# Side-chain changes in a nanobody designed against a DUF3368 protein

The target was a DUF3368 domain-containing protein from a Methanomicrobiales archaeon.

Target sequence: MFVIDADILSIFAKSDNLTLLRELFGNNAVMTPAIFQEITAPIDYGYEYPYTIIQTIKTVQMNEDAMVFYHEISQNKKLGRGECEAIAYCLNTSSTFITNDRKAREVASEYGITVISLPALLKVIIKRNIRTREEVKKILDKMKTSDNYTINPAVEREIFQ

Starting nanobody, numbered sequentially: QVKLQESGGGLVQPGGSLRLSCASSVPISSLLSTGWYRQAPGKQRELVAGIFFKGITRYADSVKGRFTISRDDAKNTVFLQMNSLTTEDTAVYYCNAVKQTPEYGDDYWGQGTQVTVSS

Predicted structure:
């Protein structure tokens, strides 16, 4: 399974690129209940992009063992509920965590969880001919305008290396 | 960091088979992606086959049905099985990997192994 954090789900939805996540991961792209709550909160303010996320990405359940991990992580780490729940699910199921939050990736890595950042995801998309270099440049530009995504220029250059 | 070493290249007749190996200095389970590229004389390097995100595979159209990429996590090795070879497959074959750094994906290349298809 690939647990996709709210920040990744939102940036792909706002840039009209959720189908790329389906192309990459198929039915193995999932979110946790807390991530579901995070991505649906904008519905109360009239935003419609969260409906596309719900239609595209399955929500999984937390079992008893995953909840034990959740409580330990939430007590000992300064992370949001969605991030703690995602790390706990990944630890319990040996799943991969996809998030653009560096602190969440650092914590997940301390538990031995495989992590993917947005820049690394985009690089693999290019390297494996899922999209062309030009197509990914356009996707990235749209992410910057539609979600106010900011990226260090050196990190951006590494996407296209 | 990540060292990749190819082996298994050589001279083969058309219609023959070869199996390339790429040994990794780190567990391949720690890599986001591994793959094979090739470069023929006077041509650009092109993707042949890749494994990414725990087992998703991609093939160039020119090799579909003839080539198979696979991995053995216990041996830290990625393989390319090449069947029904033609002279158009003559190239240097390179192993590539992408690894997550704290901020981005860094990529690594092997030195290459020569495959020559000639009668």
């Amino acid at each position: 399974m690939f647990v996709i954090d709210a920040d990744i789900l939102s940036i792909f939805a706002k840039s009209d690129n959720l189908t790329l996540l389906r192309e990459l991961f198929g039915n193995n792209a999932v979110m946790t209940p807390a991530i579901f709550q995070e991505i649906t909160a904008p519905i109360d303010y009239g935003y419609e992009y969260p409906y596309t996320i719900i239609q595209t990405i399955k929500t999984v359940q937390m079992n008893e063992d995953a909840m034990v991990f959740y409580h330990e992580i939430s007590q000992n780490k300064k992370l949001g509920r969605g991030e703690c729940e995602a790390i706990a699910y990944c630890l319990n199921t040996s799943s991969t965590f996809i998030t653009n939050d560096r602190k969440a990736r650092e914590v997940a890595s301390e538990y031995g969880i495989t992590v993917i950042s947005l820049p690394a995801l985009l690089k693999v998309i290019i390297k494996r001919n899922i999209r062309t270099r030009e197509e990914v440049k356009k996707i990235l530009d749209k992410m910057k305008t539609s979600d106010n995504y900011t990226i260090n220029p050196a990190v951006e250059r590494e996407i296209f290396q | 960091q990540v060292k990749l070493q190819e082996s298994g290249g050589g001279l083969v007749q058309p219609g023959g088979s070869l199996r390339l190996s790429c040994a990794s200095s780190v567990p391949i389970s720690s890599l986001l992606s591994t793959g094979w590229y090739r470069q023929a004389p006077g041509k650009q390097r092109e993707l042949v086959a890749g494994i990414f995100f725990k087992g998703i595979t991609r093939y160039a159209d020119s090799v579909k049905g003839r080539f198979t990429i696979s991995r053995d996590d216990a041996k830290n090795t990625v393989f390319l099985q090449m069947n029904s070879l033609t002279t158009e497959d003559t190239a240097v074959y390179y192993c590539n990997a992408v690894k997550q750094t704290p901020e981005y994906g860094d990529d690594y290349w092997g030195q290459g192994t020569q495959v020559t298809v000639s009668s």

All structures and effects on binding were predicted by computer, and none was measured.

## The binder's CDR3 loop

Introducing Q100->N gave tighter predicted binding. The binder's Q100 had lain against target I116 and S117, hydrogen bonding to the side chain and backbone of S117. N100 bonded instead to the target backbone at V115, which the shorter amide may reach more comfortably. This mutant became the current lead.

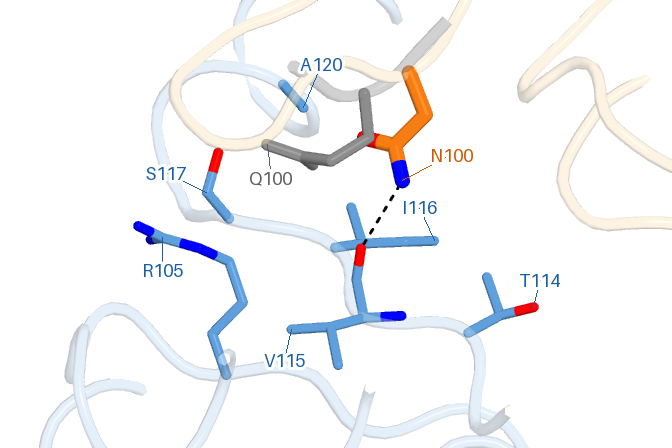
Q100->N near target V115, I116 and S117, with the old side chain gray, the new one orange and target residues blue. These views use one predicted model apiece and draw its polar contacts as dashes; a bond that most other predictions lack is treated as absent in the text.

The P102->S mutant was predicted to be a far weaker binder than the current lead. The binder's P102 had rested against target R105 and hydrogen bonded to it through the backbone, whereas serine held no lasting contact. In this background, the proline ring may have helped position the loop.

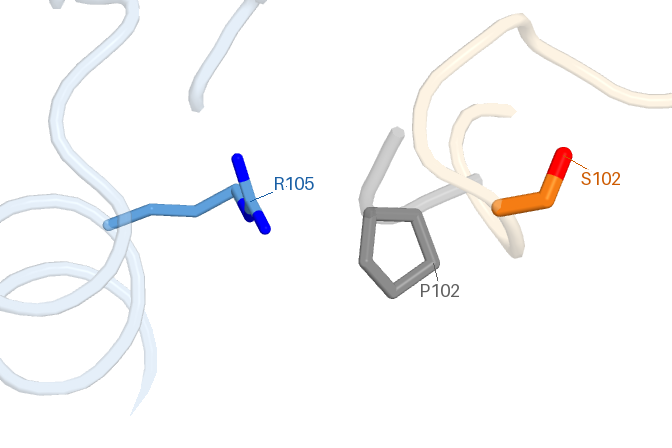
P102->S beside target R105.

Following N96->Q/A97->R/P102->E, the complex showed severely impaired predicted binding. Binder N96 had hydrogen bonded to target R128, A97 had grazed that arginine, and P102 had engaged target R105. The mutant could not be placed reliably, so its contacts and the share of each change remained unknown.

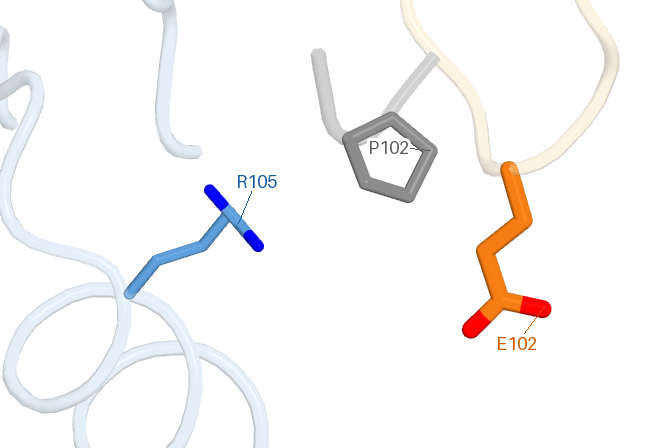
P102->E near target R105, overlaid on the current lead's pose.

## The target's hydrophobic patch and R128

With F53->E/D107->Y, modelled binding became much looser, and no dependable binding geometry emerged. In CDR2, F53 had covered a hydrophobic patch of target F2, L24, F25, I116, L121 and V124. In CDR3, D107 had formed salt bridges with target K123 and K127. Burying a charge in the patch and removing the lysines' partner could each have been costly.

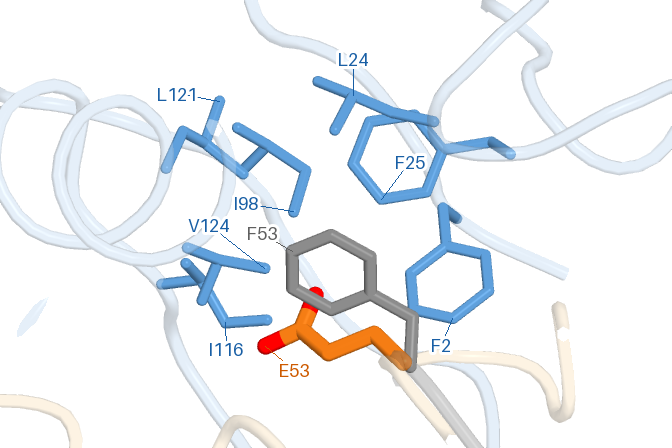
F53->E among target F2, L24, F25, I116, L121 and V124, overlaid on the current lead's pose.

The T34->W/G50->Y mutant was a much weaker binder than the current lead in the prediction. Both original residues, in CDR1 and CDR2 respectively, had only skimmed target R128, and W34 did no more. Y50 settled against that arginine, but binder F52 lost contact with it and with target I130. The added bulk may have displaced useful packing.

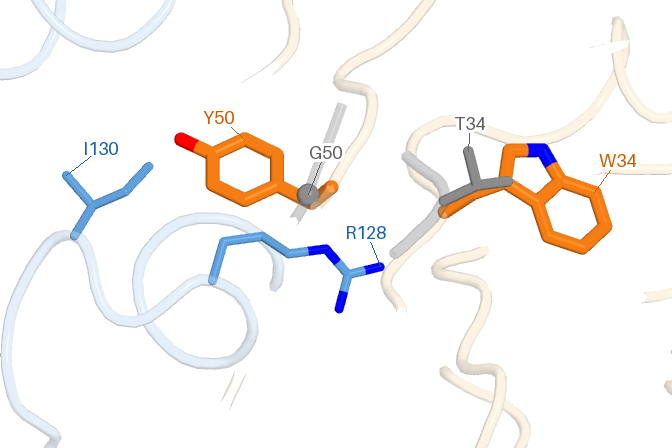
T34->W/G50->Y near target R128 and I130.

## CDR3 along the target's helices

After Y104->G, computed binding was impaired. The binder's tyrosine had leaned on target E158, while glycine only brushed target S117, P119 and A120. Binder E103 also lost its backbone hydrogen bond to S117. Lost packing or a floppier loop may have mattered in this setting.

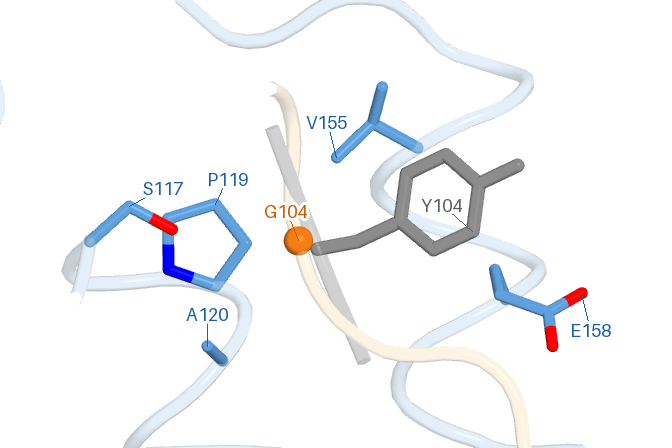
Y104->G near target S117, P119, A120 and E158.

Introducing V98->L/G105->A tightened predicted binding. Binder V98 had contacted target V124 and K127, and leucine extended this to K123 and R128. Binder A105 kept glycine's backbone hydrogen bond to target K123 and added contact with A120. Modest nonpolar additions plausibly suited this helix, where lysine and arginine offer long aliphatic stems, although the two changes were not separated. The mutant became the current lead.

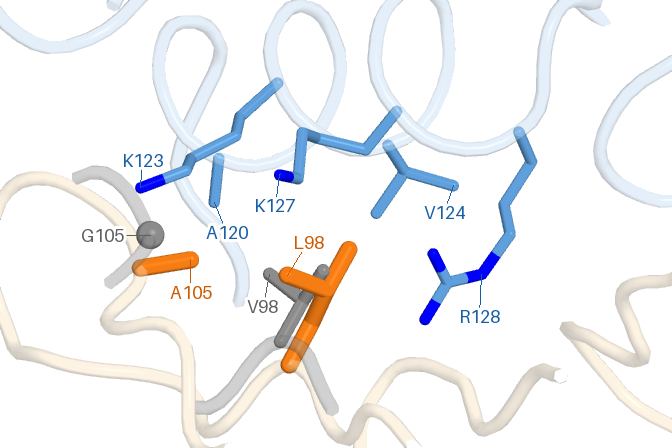
V98->L/G105->A against target A120, K123, V124, K127 and R128.

Made on this new background, the P102->S mutant was predicted to bind more weakly than the current lead. This time serine retained the backbone hydrogen bond to target R105, perhaps explaining the smaller penalty. However, binder Y104 lost its packing on target K123, and binder D106 came close to the like-charged target E158.

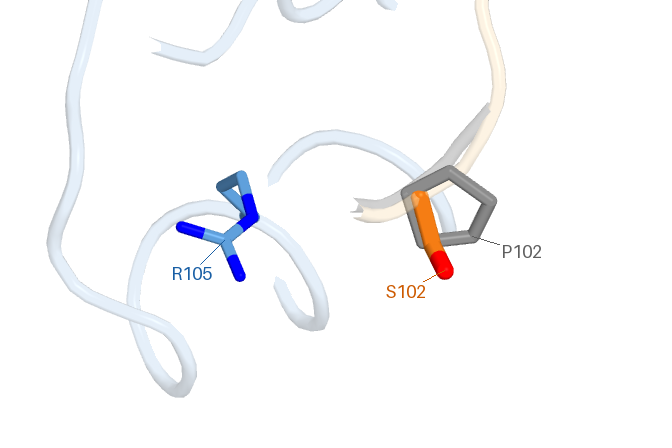
P102->S next to target R105.

Following Y104->G on the current lead, predicted binding was essentially unchanged. The tyrosine had by now contacted target P119, K123, V155, E158 and I159, with a hydrogen bond to K123. Glycine gave up nearly all of this, though binder E103 gained contact with V155. The contacts did not explain why removing the ring was now tolerated, and the change was not kept.

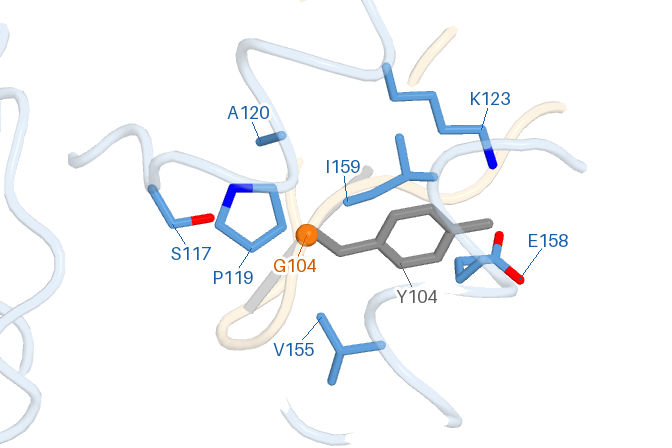
Y104->G near target P119, K123, V155, E158 and I159.

## CDR2 and CDR3

When F53->V/I56->A/N96->S was introduced, predicted binding loosened sharply. Of the target patch covered by F53, valine reached only F2. Binder A56 lost isoleucine's contact with target F25, and S96 lacked asparagine's hydrogen bond to target R128. The smaller side chains apparently fell short of their partners, but no single change could be blamed.

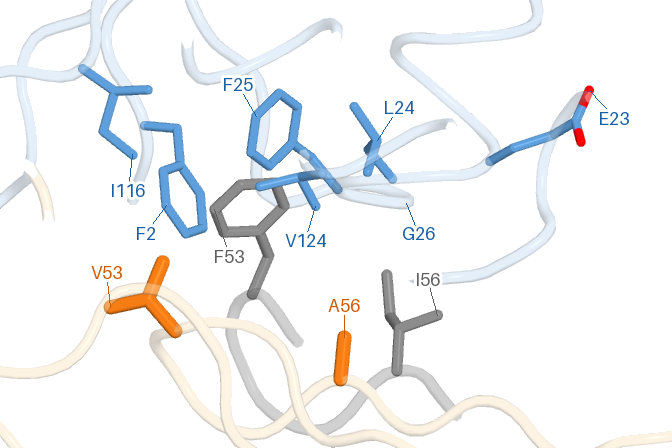
F53->V/I56->A near target F2, L24, F25, I116 and V124.

The K99->G mutant was about equal to the current lead in predicted binding and was not retained. Neither lysine nor glycine at this CDR3 position made a persistent contact with the target, consistent with a side chain that contributed little.

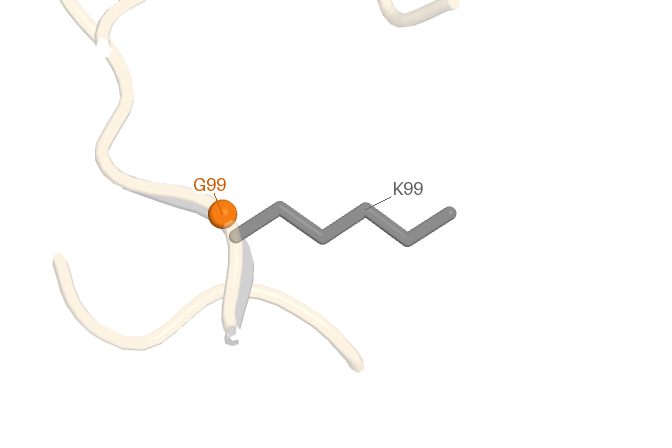
K99->G, with no target residue near enough to be drawn.

After Y104->R, the complex showed about the same modelled binding. Arginine kept only the contact with target E158 from the tyrosine's broad footprint, and no salt bridge appeared despite the opposite charges. As with glycine, this background seemed not to need the ring. The current lead stayed in place.

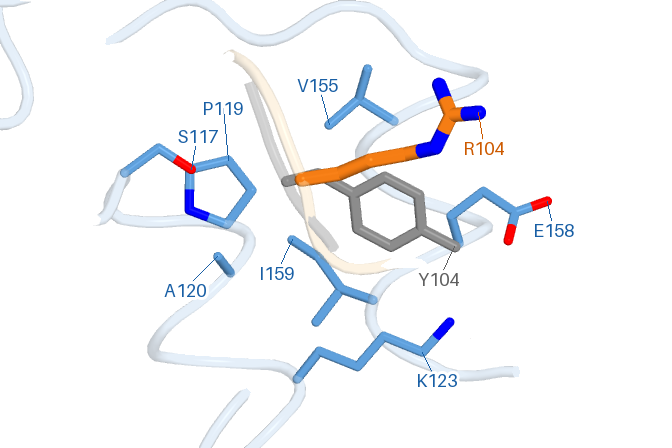
Y104->R near target P119, K123, V155 and E158.

Introducing N96->T/D107->Y made predicted binding far looser, leaving no credible model of the complex. The changes removed the asparagine that bonded to target R128 and the aspartate that paired with target K123 and K127. Both mutants carrying Y107 had now fared badly, which suggested a need for the negative charge, although neither isolated it.

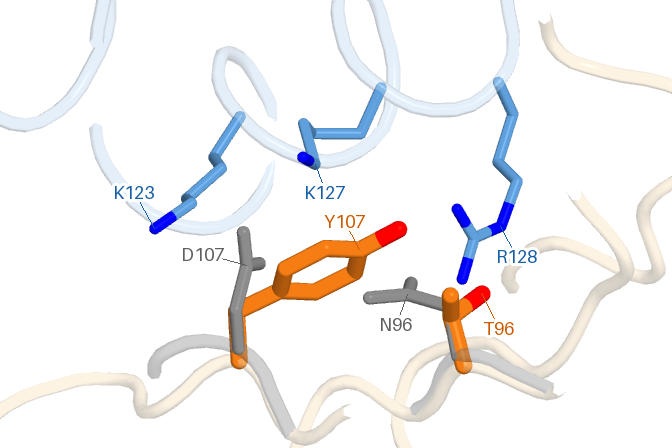
N96->T/D107->Y near target K123, K127 and R128, overlaid on the current lead's pose.

The K54->A/P102->S/Y104->G mutant was predicted to be a stronger binder than the current lead, and replaced it. In CDR2, K54 had rested on target F2, whereas alanine touched target N28. Binder S102 kept the backbone bond to target R105, G104 shed the tyrosine's contacts, and E103 gained target V155.

Made singly on the same background, P102->S had been unfavorable and Y104->G neutral. The gain might therefore have come from removing a charged lysine beside the hydrophobic patch, or from the two loop changes acting together. K54->A was never tested alone.

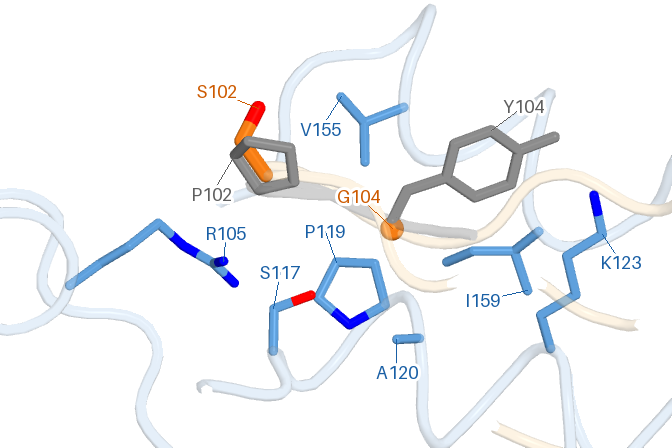
P102->S/Y104->G near target R105, P119, K123 and V155.

## CDR1 and the polar contacts

Following L32->T/N96->L, predicted binding was heavily impaired, and the binder could not be positioned with confidence. In CDR1, L32 had packed against target I116 and V124, while N96 had bonded to target R128. Putting a polar residue on a nonpolar surface and a nonpolar one at a hydrogen-bonding site may both have hurt.

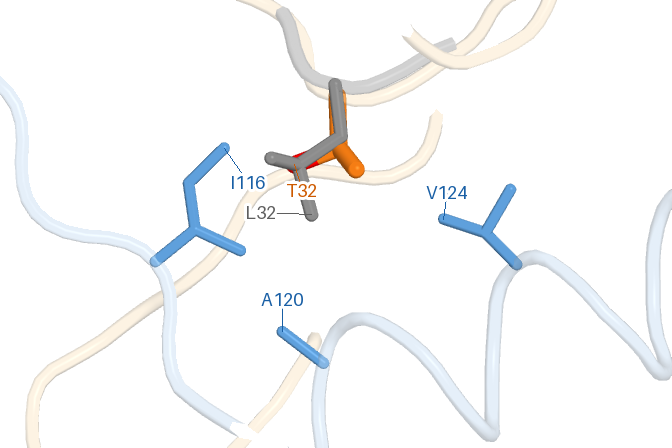
L32->T near target I116, A120 and V124, overlaid on the current lead's pose.

With L32->P/S102->P, computed binding became looser. Binder P32 still reached target I116 but lost V124. The restored P102 kept the backbone bond to target R105 and added packing against it. Since proline had earlier outperformed serine at 102, the loss of leucine was the likelier cause, though the background had since changed.

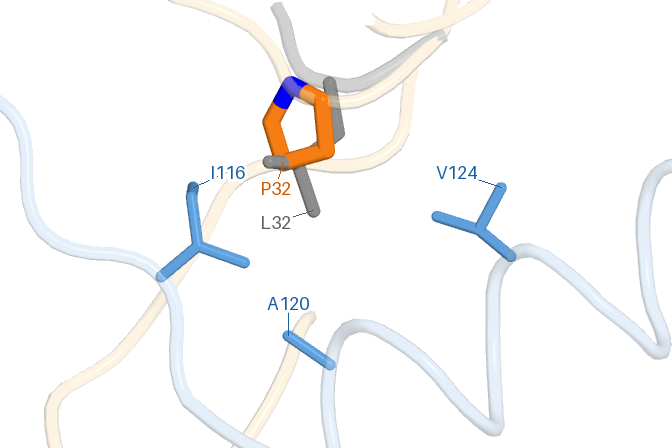
L32->P near target I116, A120 and V124.

The R58->V/E103->F mutant was predicted to bind less well than the current lead. In CDR2, valine could not replace the hydrogen bond from R58 to the target backbone at N129. Binder F103 forfeited glutamate's salt bridge with target R102 and made only glancing contacts. Binder F53 also lost target L24, L121 and V124, suggesting that the disturbance spread into the hydrophobic patch.

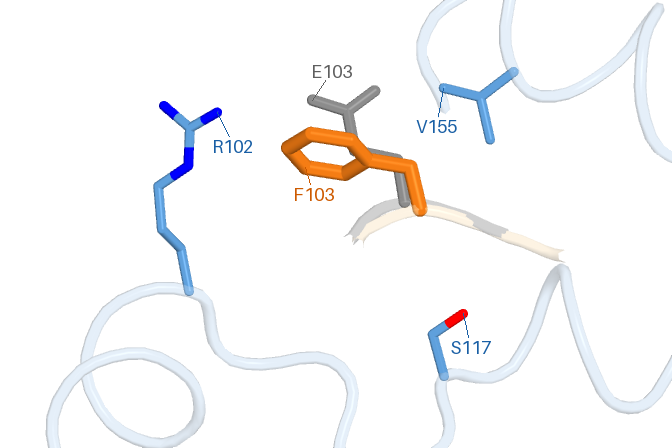
E103->F near target R102, S117 and V155.

## The interface as a whole

The best design carried K54->A/V98->L/Q100->N/P102->S/Y104->G/G105->A. It was predicted to bind far better than the starting nanobody, with a confidently modelled interface.

Final sequence: QVKLQESGGGLVQPGGSLRLSCASSVPISSLLSTGWYRQAPGKQRELVAGIFFAGITRYADSVKGRFTISRDDAKNTVFLQMNSLTTEDTAVYYCNALKNTSEGADDYWGQGTQVTVSS

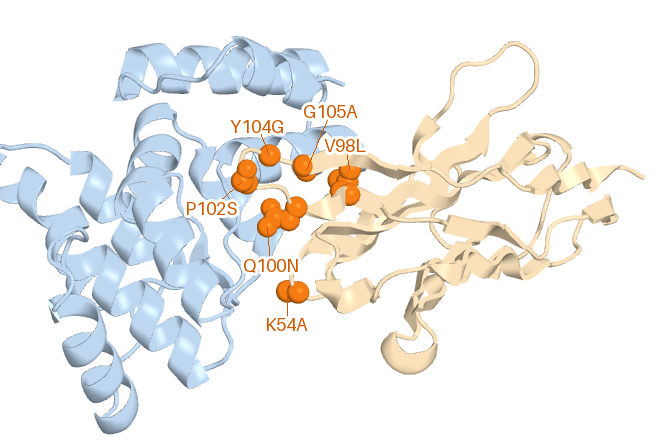
The final complex, with the target pale blue, the binder pale orange and side chains that differ from the start as orange spheres.

The predictions favored large nonpolar binder residues over the target surface spanning F2, L24, F25, I116, L121, V124 and I130, supplied by L32, F52, F53 and I56. Along the target helix from A120 to R128, they favored the pairing of L98 and A105.

Around this core, the favored designs had a short amide at binder position 100 for the target's V115 backbone, N96 for target R128, and R58 for the N129 backbone. Acidic binder residues met the target's positive charges, with D107 facing K123 and K127, and E103 facing R102. Apart from N100, support for these residues came from contacts and combined changes.

Binder position 99 tolerated glycine, while preferences at 102 and 104 depended on the surrounding sequence. The predictions argued against combinations that shrank or charged the hydrophobic core, crowded target R128 with aromatic rings, or removed the polar partners of the target's lysines and arginines.